User: A phenylalanine in a loop marks this site on the molybdopterin synthase sulfur carrier subunit from Sulfurihydrogenibium. These are the sequences.

Target: MKVKVLYFSQVKDKVGKNEEEIEFEGKTLKDLVDVLVNKYPHIEDILKRSMFAVNESYETMDYNLQDNDIIAIIPPVSGG

Starting minibinder: SEIEELIEELSSKETQELLEKEAEEFRKKDKEFWYMLRMVAVILKNHSKSIKKKLKEGKISPEEALKSLKRLREIKEEYLKEAEEKRRQ

This is the structural model for those sequences.
Amino acid sequence: MKVKVLYFSQVKDKVGKNEEEIEFEGKTLKDLVDVLVNKYPHIEDILKRSMFAVNESYETMDYNLQDNDIIAIIPPVSGG
Amino acid sequence: SEIEELIEELSSKETQELLEKEAEEFRKKDKEFWYMLRMVAVILKNHSKSIKKKLKEGKISPEEALKSLKRLREIKEEYLKEAEEKRRQ
């Protein structure tokens, strides 16, 4: 499965890019988050505090993703 | 109840209009923040409705629902405060 991830604010800074295509063998939003944590271990804590929009909608962690879904990671507000 | 009041606030037309109005202040000068505010608006509405549904179905406790709803309101307030601070700069 292949999806696009949009990174914002402090997550973008820590990952070093504003978007990324991720190819993975999972199915759910949680599976994608696990892949991201494995790829970028240093952002695990901020991902746990972030909100996720799938195709500009709210979805739960058990949501089944589809090819070419767009996932926006909305981190908590940080100072500065 | 406090739970019902929070759900009504977070899913209300007034909350959506407030966040959308704030987002439009950034459409040209900070497109990233414009998008983030729009996503916050969508998430607050739909997540609060999801919490209401799970509570009705007995899938979460009232205590868990209240904690989650208070967190969502806190997020709303944090983003609105950030919007005000960014307008001053």

How does the binder meet that residue, Phe8?

Expert: Through its third helix, while its fourth lies by the target's Met51 and Val77. All structures and outcomes here are computed, and no experiment supports the judgments of interface quality. Mutations are always in the binder.

User: What does Glu32Asp+Ser50Arg do? Glu32 touches the target's Phe8, hydrogen-bonds to its Ser9 backbone and forms a salt bridge with its Lys12. Ser50 only grazes the target's Tyr58 and Thr60.

Expert: The pair ranks lower. Asp32 keeps Phe8 and Lys12 but loses Ser9, while Arg50 gains a backbone hydrogen bond with Tyr58 and a salt bridge with the target's Glu59. The lost bond may matter, but neither mutation is isolated.

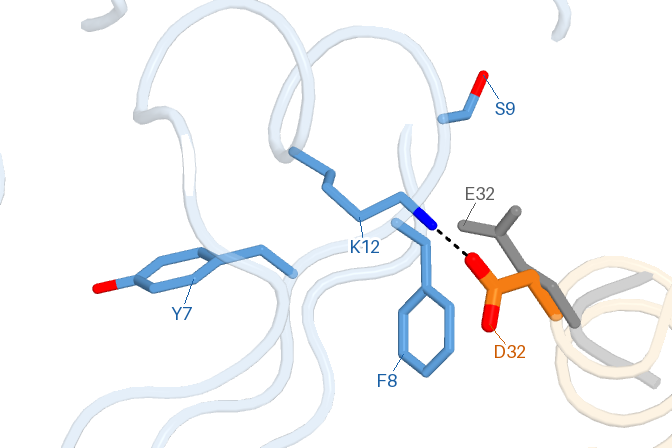
Glu32Asp beside target Phe8, Ser9 and Lys12, with the old side chain gray, the new one orange and target residues blue. Here and below, any dashes link polar atoms that lie close in one sampled model; only those that persist from model to model count as bonds in the text.

User: And Glu22Gln+Met36Glu? Glu22 has no lasting target contact, and Met36 rests on the target's Phe8 and Pro75.

Expert: The calculation strongly disfavors it and finds no reliable pose. A charge against those nonpolar rings is the likelier cause, though Gln22 could contribute.

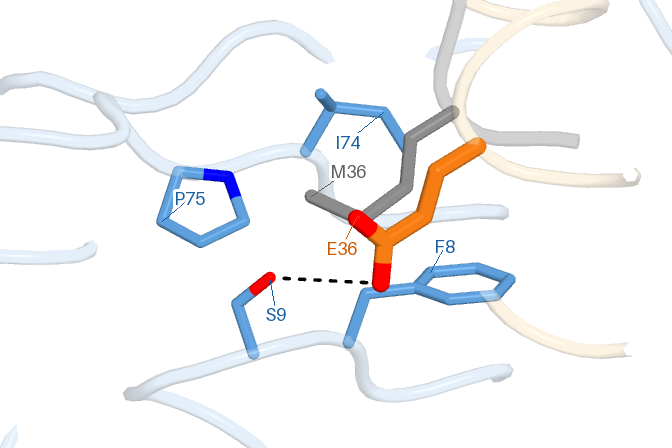
Met36Glu near target Phe8 and Pro75.

User: How about Ile75Leu+Glu78Asp? Ile75 meets the target's Met51, and Glu78 its Val77.

Expert: The modelled interaction gets weaker. Asp78 still reaches Val77, but Leu75 only brushes Met51. The altered branching may fit less well, despite new contacts from the binder's Ile43 and Arg71.

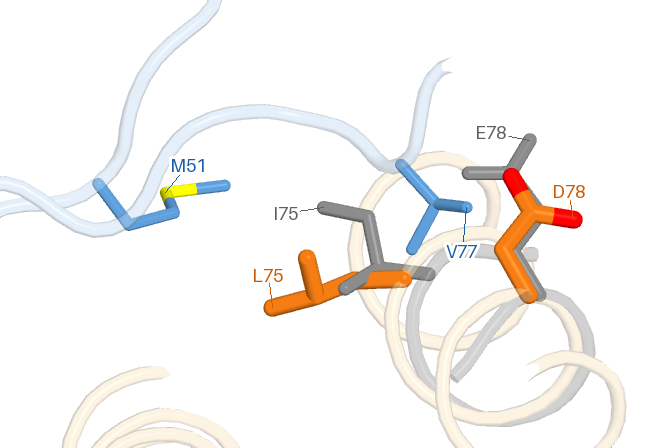
Ile75Leu and Glu78Asp with target Met51 and Val77.

User: What about Glu32Gln+Tyr79Glu? Glu32 holds the target's Phe8, Ser9 and Lys12, while Tyr79 touches its Val77 and hydrogen-bonds to its Pro75 backbone.

Expert: This ranks far lower, without a trustworthy pose. Gln32 cannot form a salt bridge, and Glu79 lacks the ring and the hydroxyl donor. Either loss could be responsible.

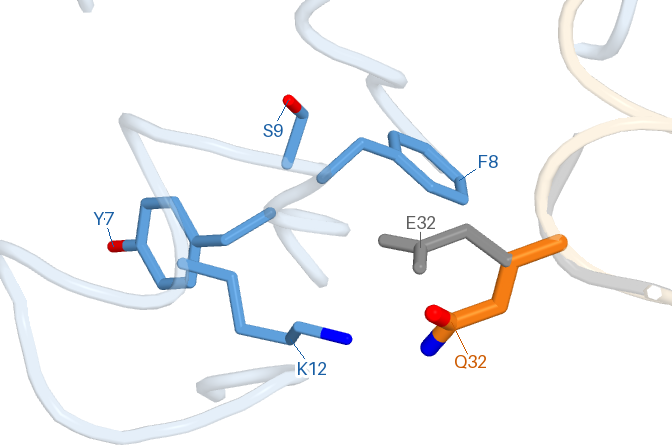
Glu32Gln, laid onto the earlier design's pose, near target Phe8, Ser9 and Lys12.

User: How does Tyr35Asn+Arg38Met fare? Tyr35 lies against the target's Phe8 and Glu56, and Arg38 forms a salt bridge with that glutamate.

Expert: It is heavily disfavored, and its placement is uncertain. Removing an aromatic surface and a complementary charge together probably leaves this patch poorly matched.

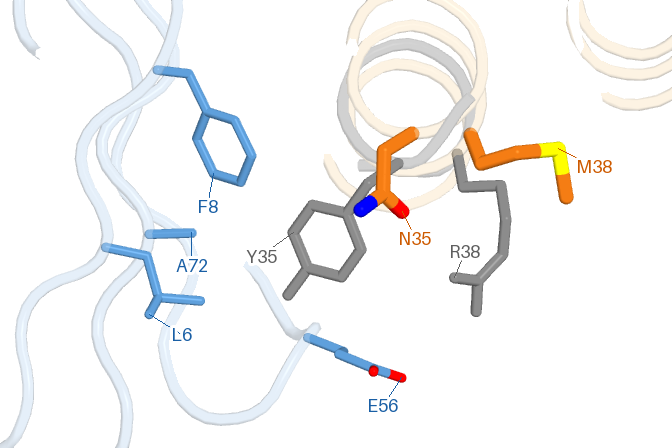
Tyr35Asn and Arg38Met near target Phe8 and Glu56.

User: What comes of Glu32Asp+His47Lys? Glu32 has the same partners, and His47 touches and hydrogen-bonds to the target's Tyr58.

Expert: The calculation favors it, and it becomes the running best. Asp32 retains Phe8 and Lys12, and Lys47 lies against Tyr58. Both lose a hydrogen bond, so the contacts don't explain the gain. Asp32 also appears in a losing pair, which suggests Lys47 helps without proving it.

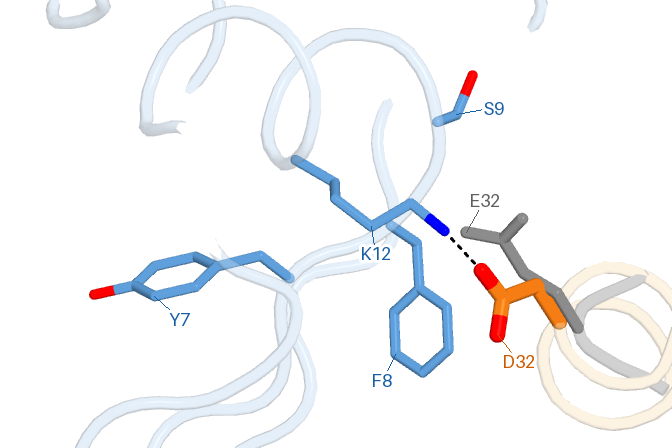
Glu32Asp beside target Phe8, Ser9 and Lys12.

User: On that background, what does Glu82Asp do? Glu82 touches the target's Val77.

Expert: The ranking holds about level, so Glu82 stays. Asp82 keeps the contact, suggesting the extra length matters little.

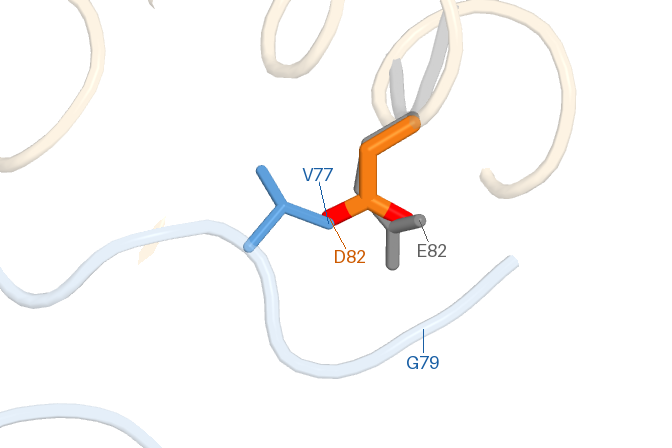
Glu82Asp near target Val77 and Gly79.

User: And Met39Gln? Met39 nestles against the target's Ala53, Glu56 and Ile74.

Expert: The modelled interaction gets much weaker. Gln39 keeps Glu56 and Ile74 but loses Ala53. A polar amide probably suits this largely nonpolar spot poorly.

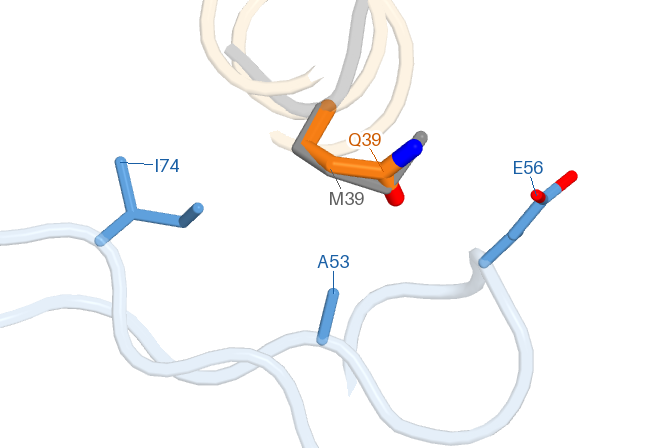
Met39Gln among target Ala53, Glu56 and Ile74.

User: What about Met39Leu, at the same spot?

Expert: It ranks lower, though less severely. Leu39 keeps all three partners, while the binder's Tyr35 loses a contact with target Leu6 and gains a hydrogen bond to target Glu56. Methionine's flexible, unbranched shape may matter alongside its hydrophobicity.

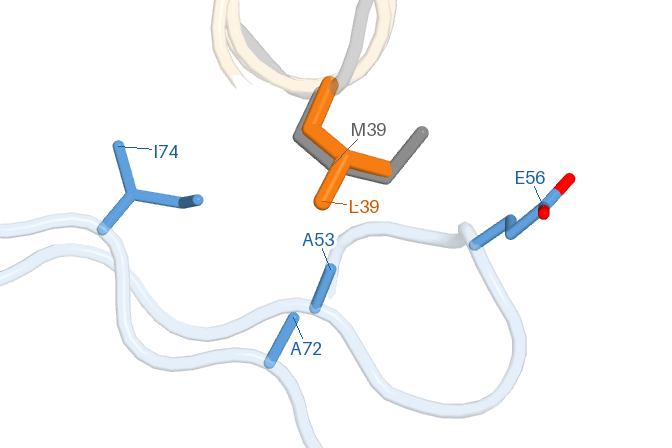
Met39Leu among target Ala53, Glu56 and Ile74.

User: How does Ile43Lys do? Ile43 sits against the target's Met51 and Tyr58.

Expert: It is strongly disfavored, and no dependable pose emerges. Burying a charge between those side chains is probably costly.

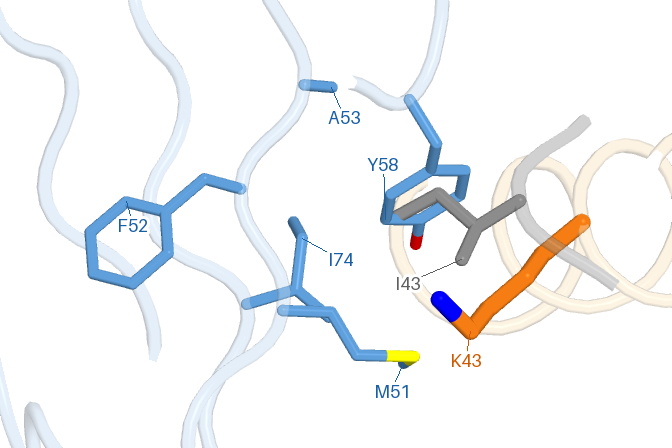
Ile43Lys near target Met51 and Tyr58.

User: And Asp32Val+Tyr35Phe? Asp32 meets the target's Phe8 and Lys12, and Tyr35 its Leu6, Phe8 and Glu56.

Expert: The design ranks far lower and cannot be placed with confidence. Valine cannot pair with Lys12, and phenylalanine lacks the hydroxyl. This round cannot divide the blame.

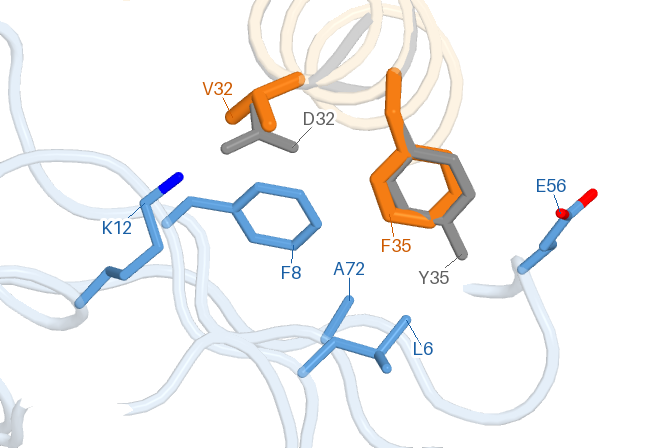
Asp32Val and Tyr35Phe, laid onto the earlier design's pose, near target Phe8, Lys12 and Glu56.

User: What does Asn46Gln do? Asn46 leans on the target's Tyr58.

Expert: The modelled interaction gets stronger, making this the running best. Gln46 keeps that contact and adds hydrogen bonds to the target's Ser57 and Tyr58 backbone. One more methylene apparently brings the amide within reach.

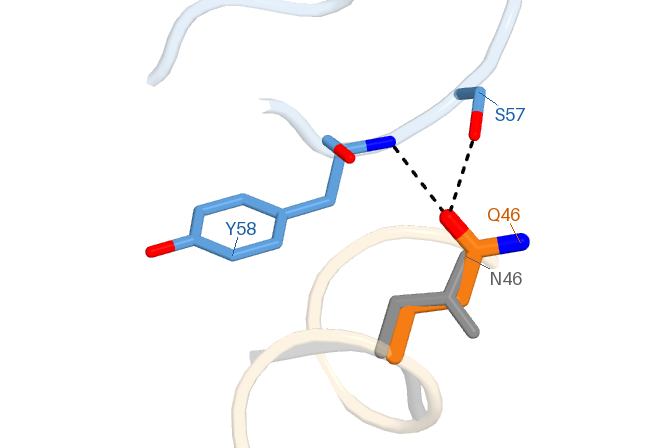
Asn46Gln beside target Ser57 and Tyr58.

User: What about Ile75Phe? Ile75 still touches the target's Met51.

Expert: The ranking hardly moves, so Ile75 stays. The ring also reaches the target's Ile74, Pro75 and Pro76, but the binder's Ile43 loses target Tyr58, which may offset the gain.

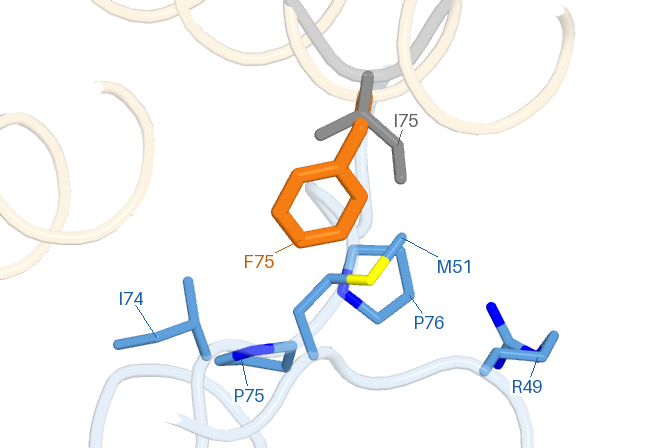
Ile75Phe near target Met51, Ile74, Pro75 and Pro76.

User: And Ser50Arg+Ile75Phe? Ser50 grazes the target's Tyr58, and Ile75 meets its Met51.

Expert: The calculation has no real preference, and the running best stands. Arg50 bonds to the target's Tyr58 backbone and Glu59, while Phe75 touches its Met51, Ile74 and Pro76. The extra contacts bring no evident benefit.

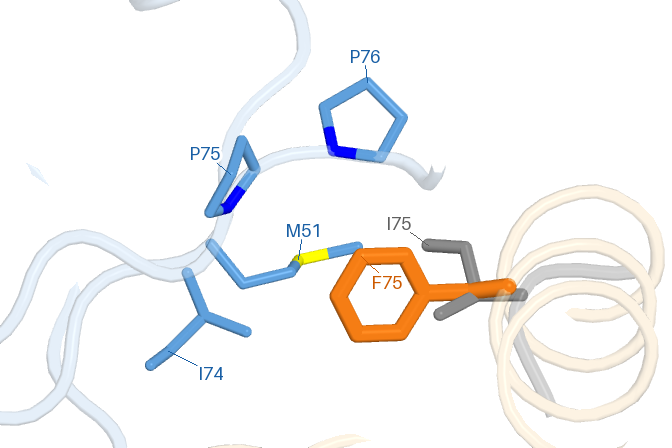
Ile75Phe with target Met51, Ile74 and Pro76.

User: How does Asp32Ser+Glu82Ile fare? Asp32 engages the target's Phe8 and Lys12, and Glu82 its Val77.

Expert: The modelled interaction weakens sharply. Ile82 keeps Val77, but Ser32 scarcely reaches either partner. The missing salt bridge is the likelier cause, although it isn't isolated.

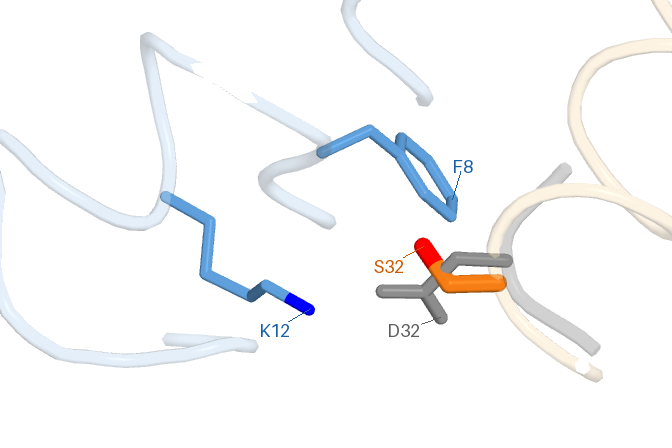
Asp32Ser near target Phe8 and Lys12.

User: What does Ser50Arg do alone, given Ser50's faint contact with the target's Tyr58?

Expert: It ranks about the same and is not kept. Arg50 again bonds to the target's Tyr58 backbone and Glu59. Shedding water and ordering a long side chain may cancel what those bonds offer.

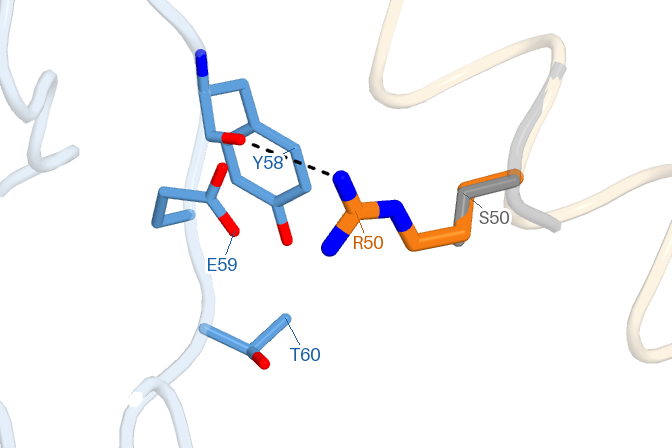
Ser50Arg near target Tyr58, Glu59 and Thr60.

User: Which design is best overall?

Expert: The one carrying Glu32Asp+Asn46Gln+His47Lys. It ranks far higher than the start, and its interface is predicted with confidence.

Final sequence: SEIEELIEELSSKETQELLEKEAEEFRKKDKDFWYMLRMVAVILKQKSKSIKKKLKEGKISPEEALKSLKRLREIKEEYLKEAEEKRRQ

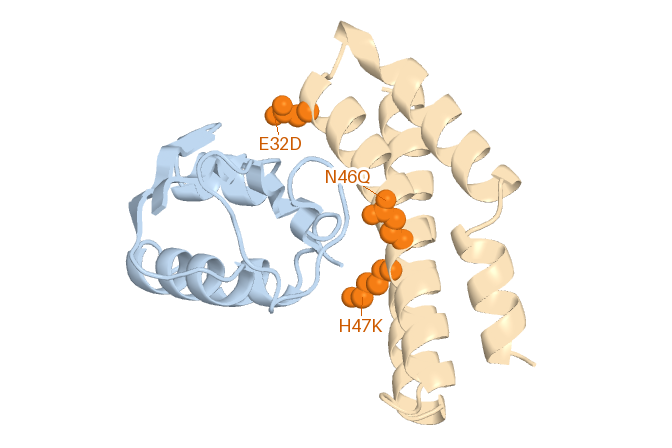
The whole final complex, with the target pale blue, the binder pale orange and side chains that differ from the start as orange spheres.

User: So what does this target want from a binder?

Expert: The predictions favor a nonpolar center, with binder Met39 against target Ala53 and Ile74, and binder Ile43 between target Met51 and Tyr58. Beside it, they favor Gln46, which can hydrogen-bond to target Ser57 and Tyr58.

Evidence from paired mutations is less direct. It supports an acid at binder position 32 facing target Lys12, Tyr35 and Met36 on target Phe8, Arg38 opposite target Glu56, Lys47 on target Tyr58, and Tyr79 by target Pro75 and Val77.

The calculation disfavors glutamine or leucine at binder position 39, lysine at 43, and every tested pair that removes the acid at 32. Larger side chains at 50 and 75 add contacts without a predicted gain.